# Tuning a nanobody against thymidylate kinase

The starting design is a nanobody that meets its target, thymidylate kinase, mainly through CDR2 and CDR3.

Target: MKKGKFIVIEGTDGSGKKTQADILLKRLRDESRDVSIFDFPQYGNKSAHFVERYLRGEYGGLEEVGPHKASIFYALDRFEAGEEIKKVLDSGGIALSNRYVGSNMGHQGAKFDDSFLRQEYFKWLYDLEFGLLGIPRPDLNIVLFVPPEVGQKLVDKKDKRDYTKGKKRDLHEENIDHLKKTAQVYREMVGLFPTEFVLVDCTDEGELMSIEDIHERVWDLVKKHIS

Starting nanobody: QVQLVESGGGSVQAGGSLRLSCAASGQSLRKLIVGWFRQAPGKEREGVAALLPKFDITYYADSVKGRFTVSLDNAKNTVYLQMNSLKPEDTALYYCAARPARSSAVDDLKDLDYWGQGTQVTVSA

Predicted complex (target, then binder):
Amino acid sequence: MKKGKFIVIEGTDGSGKKTQADILLKRLRDESRDVSIFDFPQYGNKSAHFVERYLRGEYGGLEEVGPHKASIFYALDRFEAGEEIKKVLDSGGIALSNRYVGSNMGHQGAKFDDSFLRQEYFKWLYDLEFGLLGIPRPDLNIVLFVPPEVGQKLVDKKDKRDYTKGKKRDLHEENIDHLKKTAQVYREMVGLFPTEFVLVDCTDEGELMSIEDIHERVWDLVKKHIS
Amino acid sequence: QVQLVESGGGSVQAGGSLRLSCAASGQSLRKLIVGWFRQAPGKEREGVAALLPKFDITYYADSVKGRFTVSLDNAKNTVYLQMNSLKPEDTALYYCAARPARSSAVDDLKDLDYWGQGTQVTVSA
């Protein structure tokens, strides 16, 4: 009996996670694979209500809410999708997600200056989401990594151009120090959980790689896991 | 060094249809990210649709989903925008624009390198 596979695309801001997930989805379907896509947070759904309020600053600023409380909002949103993901996996299909638990590890983990406290936070988060809430565990998390200096340029461009469209920004994306810390935390995550996370550097000699070249690196990893 | 030429604009009554064309020269569409934009008088330019031709992936603005469809003709190196169920608020100057397909979010296609001259679409009540 063919076992389902759960693949997650994570990454630093400006890495093109959604774009890469969409390309992967299309390629898998073109190769006749049964693939369902998930996108977190589930903006617009009732499950994302607390996440949306948090991101609008309605519970206070970034530090006032704290990493554990914020993580609970996102965890409940993912919990709501958990049964659907399980159904995909039980049917032998591929679940593909744009963001998952790794996003909280990166963004909320960046709120800790102390590496020991951050690792205790990761343990707590794993116990909460995979233990208590019982959401499906990914077979592969691909971390698309853009160095902080390059990522800042991309975020600054996006903020100037998308500001008036009513899109909700993640509060964490407003601060260059936060971008630097988040990137550092992603590297730490890959080191701490090497069987779960694989880092893909999206740059070549200091410049962003093409969308196609990044996709081919992603594909090589995914193909190994679904063969 | 990409040139983009739009055509197919015109006047139509509400509920009608038009098909816009964007012929590209100088580079294959498959190496580009392509977008359709529009600008109504006195308003800011807004994205209508975005396309990754290499991967045949399209994104649409919420205001046009279900009514507008993008398609490709790789042999003619041309992108089409089929506009159905047109409304007076669709009246605008429509632009085709493109840039090389670099790593960035497709939904953030506002710094495009190459722009067409625009083609006018007028929808009467």

Numbering runs sequentially along each chain. The nanobody's CDR2 lies against the target's helical residues D22, I23, K26 and E212, and I33 of CDR1 rests on the target's I211. CDR3 hydrogen-bonds to the target's T19, M209 and I211 and forms a salt bridge with its R161.

All structures and outcomes here are computed from predicted interfaces, not measured. Each variant swaps nanobody residues in the parent, the best design so far.

## 1. D56→Y

Problem: D56 in CDR2 only grazes the target's K26. What does an aromatic ring do here?

Solution: Predicted affinity falls sharply, and the variant cannot be placed reliably. The ring may be too bulky, though so faint a contact explains little.

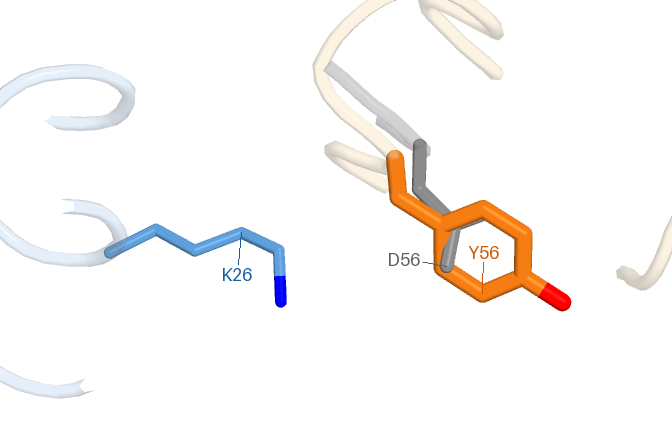
D56→Y near the target's K26, with the old side chain gray, the new one orange and target residues blue. Each close-up shows one of several predicted models, with close polar atoms joined by dashes; the text follows the consensus of the predictions, so the two can differ.

## 2. D108→Q

Problem: D108 in CDR3 brushes the target's K158. How does a neutral amide compare?

Solution: The calculation strongly disfavors it and finds no dependable pose. The negative charge may suit this basic patch or help shape the loop.

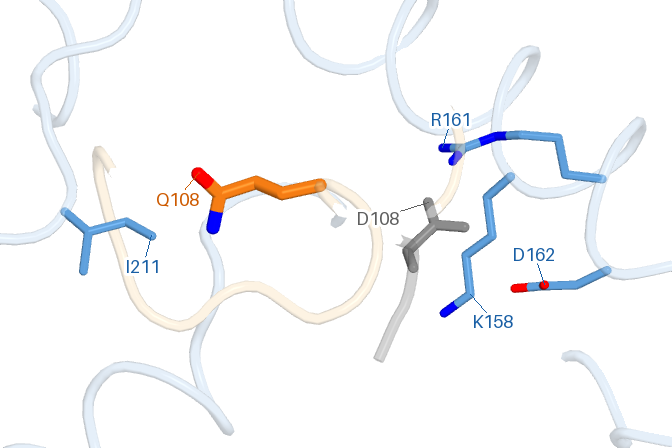
D108→Q, laid onto the parent's pose, with the target's K158, R161 and D162.

## 3. Y59→M

Problem: Y59 in CDR2 lies against the target's D22 and hydrogen-bonds to it. What follows from a flexible, nonpolar replacement?

Solution: The variant comes out far behind in the prediction, with its position uncertain. Methionine has no hydroxyl to offer the carboxylate, a likely cause.

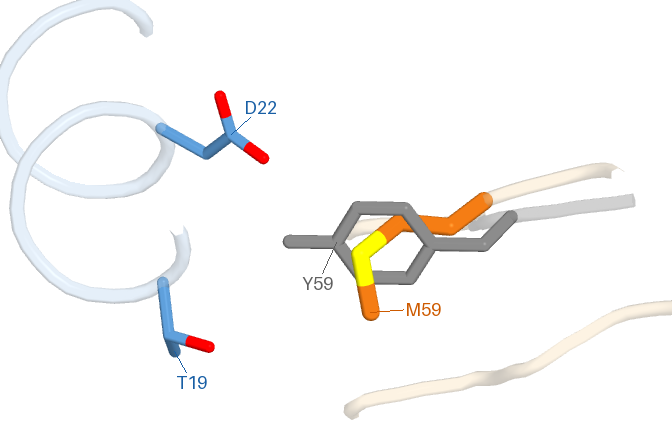
Y59→M beside the target's T19 and D22.

## 4. D56→S

Problem: The nanobody's D56 skims the target's K26. What about a small, uncharged residue?

Solution: Predicted affinity is about level, and the parent stays. Serine still skims K26, while the nanobody's I57 loses its contact there. This suggests tyrosine's trouble was bulk more than lost charge.

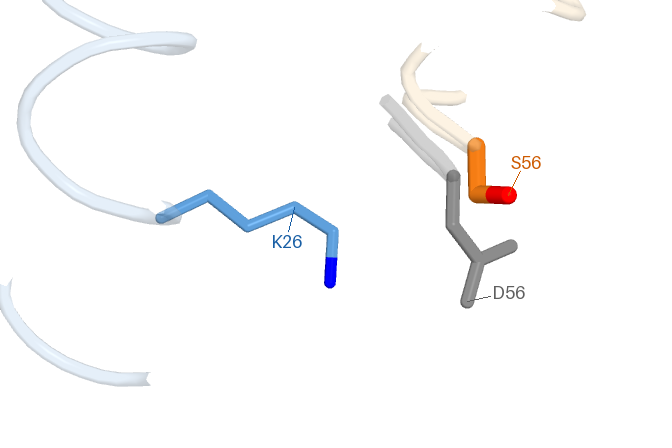
D56→S near the target's K26.

## 5. I33→Q + A105→V

Problem: I33 rests on the target's I211, and A105 in CDR3 lightly touches its G16 and T19. How do a polar 33 and a branched 105 fare?

Solution: The pair is disfavored by the calculation and has no trustworthy pose. Glutamine may spoil a hydrophobic contact, or valine may crowd the loop; the effects cannot be separated.

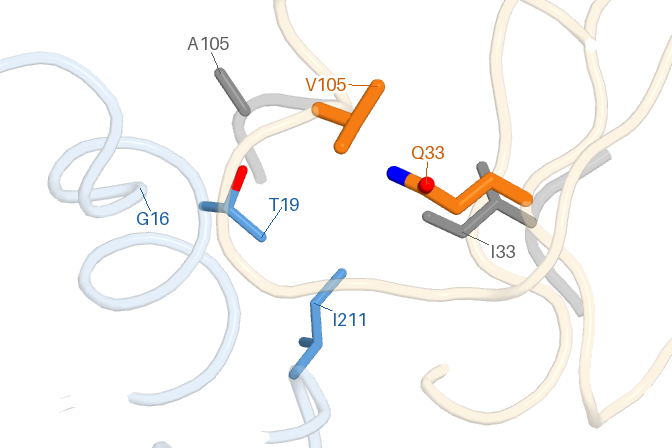
I33→Q + A105→V with the target's G16, T19 and I211.

## 6. S103→A

Problem: S103 in CDR3 sits against the target's L208 and I214, with a backbone hydrogen bond to M209. What does removing its hydroxyl do?

Solution: Predicted affinity rises, and this variant becomes the parent. The backbone bond survives, although side-chain packing lessens. These greasy surroundings probably repay a hydroxyl poorly for the water it gives up.

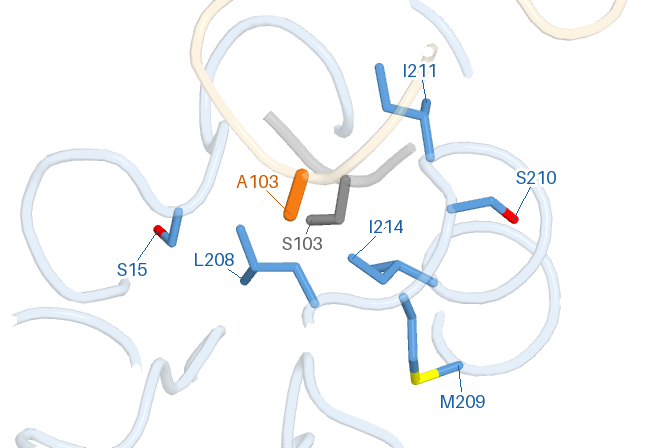
S103→A among the target's L208, M209 and I214.

## 7. F55→Y + S104→Q

Problem: F55 in CDR2 contacts the target's I23, E212 and H215, while S104 in CDR3 grazes G14, S15, G16 and T19. What if both grow?

Solution: The prediction shows no clear change, so neither swap is kept. Y55 retains only I23, and Q104 reaches the target's L154. A loss and a gain may cancel.

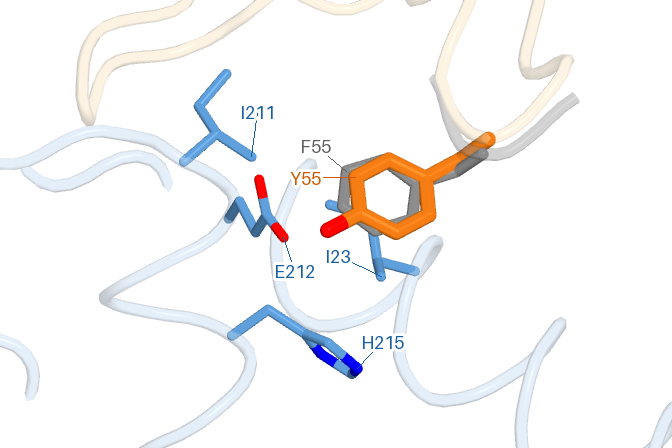
F55→Y with the target's I23, E212 and H215.

## 8. S104→G + K110→E

Problem: The nanobody's S104 brushes the target's G14–G16 loop, and K110 in CDR3 has no steady partner. What comes of trimming one and reversing the other's charge?

Solution: The variant comes out ahead in the prediction and is the new parent. G104 stays by the loop and also grazes the target's I211, while E110 just reaches its R161. An acid plausibly suits that arginine and glycine may ease the turn, but neither swap earns credit alone.

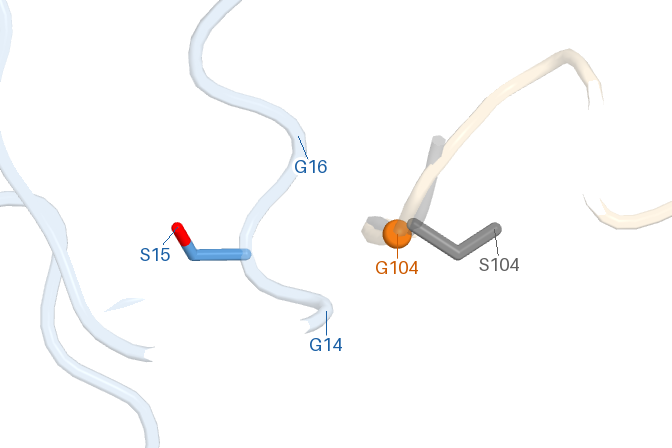
S104→G beside the target's G14, S15 and G16.

## 9. Y59→N + A101→L

Problem: The nanobody's Y59 hydrogen-bonds to the target's D22, and A101 in CDR3 bonds backbone to backbone with I211. What happens with a shorter 59 and a larger 101?

Solution: Predicted affinity drops steeply, and no reliable pose emerges. Asparagine may fall short of D22, and leucine may obstruct the backbone pairing. Either could be responsible.

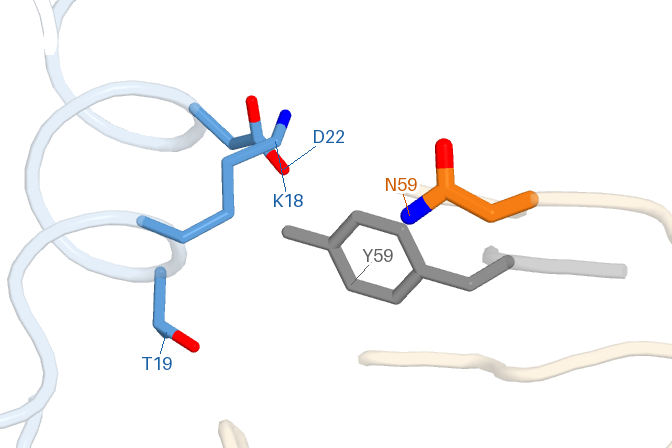
Y59→N with the target's K18, T19 and D22.

## 10. A103→G + E110→G

Problem: In this parent, A103 touches the target's L208 and bonds to M209, while E110 grazes R161. What do two glycines do?

Solution: The calculation rates the two designs about equal, and the parent stands. G103 keeps the backbone bond but leaves L208, whose backbone gains a hydrogen bond from the nanobody's R102, perhaps compensating. G110 still grazes R161, so the acid seems dispensable at this stage.

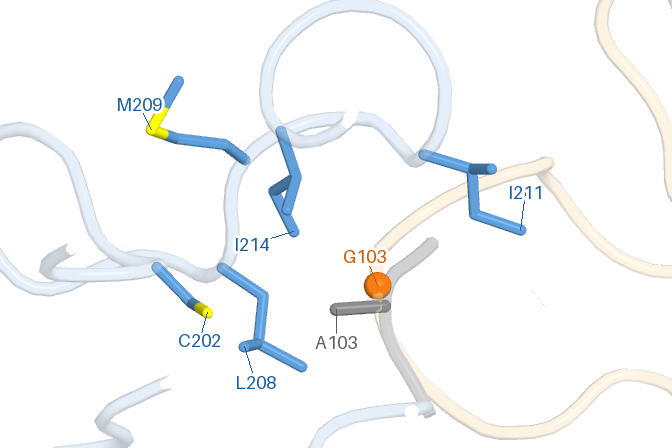
A103→G among the target's L208, M209 and I214.

## 11. F55→K

Problem: The nanobody's F55 lies across the target's I23, E212 and H215. How does a positive charge fare there?

Solution: It is heavily disfavored by the calculation, with no settled pose. Despite the nearby glutamate, this site probably needs nonpolar cover, and burying a charge is costly.

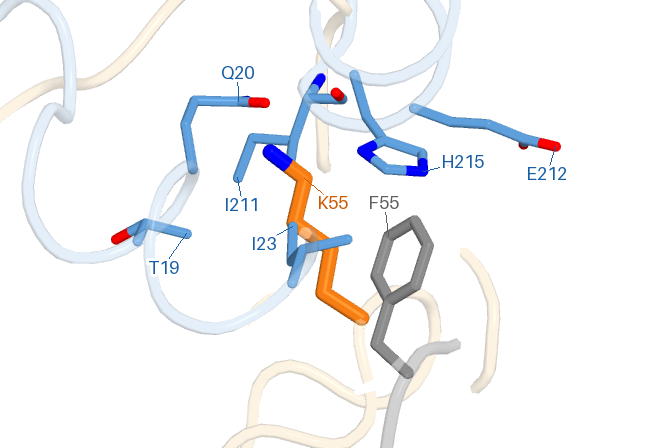
F55→K, laid onto the parent's pose, with the target's I23, E212 and H215.

## 12. F55→M + A105→P

Problem: The nanobody's F55 covers the target's I23, E212 and H215, and A105 skims G14 and G16. What about a flexible 55 and a rigid 105?

Solution: The calculation favors the pair, which carries forward. M55 keeps phenylalanine's partners, and P105 settles against G14. The nanobody's D56 gains a salt bridge to the target's K26 and its D107 meets K18, while its L52 leaves I23. Methionine may mold to the surface and proline may steady CDR3, but their shares are unknown.

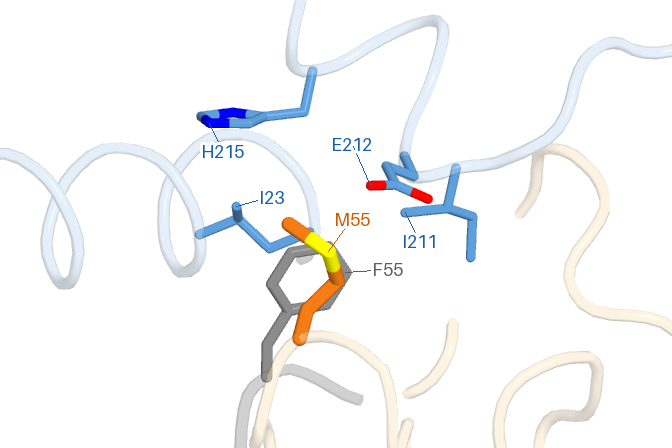
F55→M with the target's I23, E212 and H215.

## 13. A101→P + E110→G

Problem: The nanobody's A101 pairs with the backbone of the target's I211, and E110 now forms a salt bridge with R161. What follows from proline and glycine here?

Solution: The variant lands far behind in the prediction, without a dependable pose. Proline lacks a backbone NH and may disrupt the pairing. E110→G was tolerated in variant 10, but it now removes a salt bridge and may share the blame.

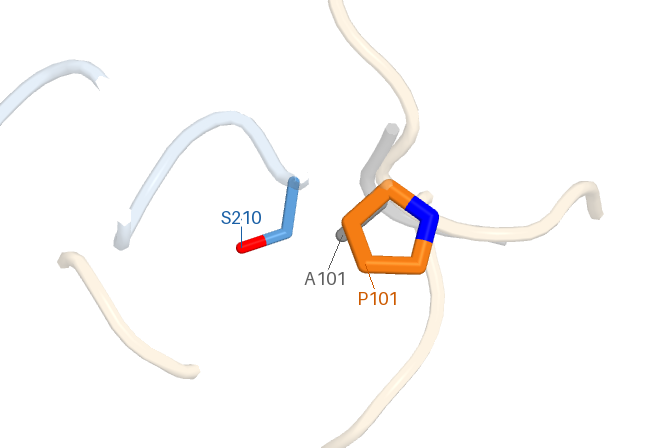
A101→P near the target's S210.

## 14. Y59→W + A103→Y

Problem: The nanobody's Y59 bonds to the target's D22, and A103 touches L208 while bonding to M209. How do larger aromatics compare?

Solution: Predicted affinity falls. Y103 keeps the backbone bond and touches the target's S15, V146, L154, C202, L208 and I214, but W59 has no steady partner. The nanobody's P105 gains the target's G16, while its I33, V106 and D107 lose packing against I211, T19 and K18. Losing the D22 bond, wedging CDR3 aside, or both could outweigh the filled pocket.

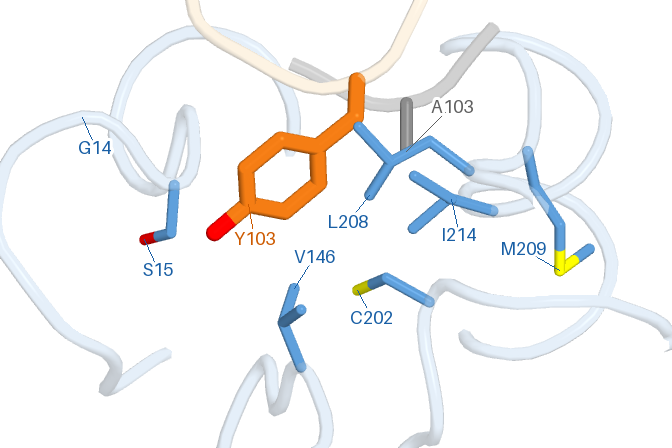
A103→Y among the target's S15, V146, C202, L208 and I214.

## 15. V106→L

Problem: V106 in CDR3 rests on the target's T19 and hydrogen-bonds to it through the backbone. What does one more carbon do?

Solution: Predicted affinity falls a long way. L106 keeps both interactions, yet the nanobody's I57, D107 and D111 lose packing against the target's D22, K18 and K157. The longer side chain may nudge the nanobody out of register.

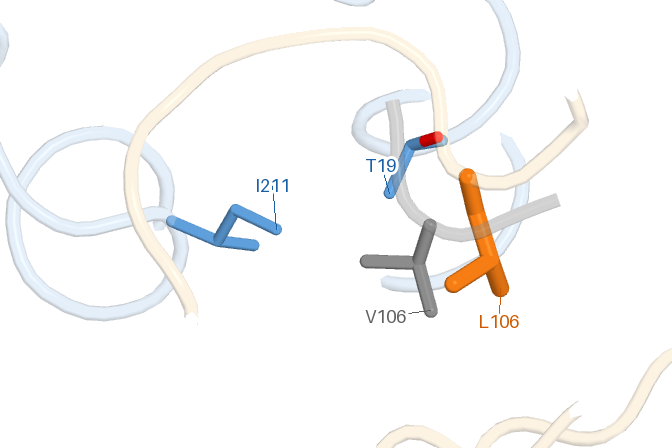
V106→L with the target's T19 and I211.

## What the predictions favor

Variant 12 is the best overall, far ahead of the start in the prediction and with a confidently modelled interface. It carries F55→M + S103→A + S104→G + A105→P + K110→E.

Final nanobody: QVQLVESGGGSVQAGGSLRLSCAASGQSLRKLIVGWFRQAPGKEREGVAALLPKMDITYYADSVKGRFTVSLDNAKNTVYLQMNSLKPEDTALYYCAARPARAGPVDDLEDLDYWGQGTQVTVSA

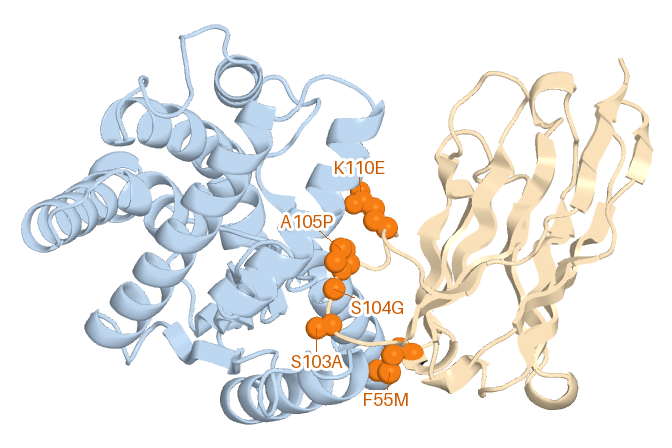
The final complex, with the target pale blue, the nanobody pale orange and the changed side chains as orange spheres.

The predictions favor a compact CDR3 that keeps its backbone hydrogen bonds: A101 to the target's I211, A103 to M209 and V106 to T19. Alanine beats serine at 103, and G104 and P105 sit well beside the target's glycine-rich loop.

The nanobody's I33, L52 and M55 supply nonpolar cover for the target's I211 and I23, while its Y59 bonds to D22. Charges are complementary: the nanobody's K54 faces the target's E212, D56 faces K26, and E110 and D111 face R161.

The predictions argue against lysine at 55, tyrosine at 56, glutamine at 108 and leucine at 106. Every variant that replaces Y59 or A101 also falls behind, though the A101 swaps are never tested alone.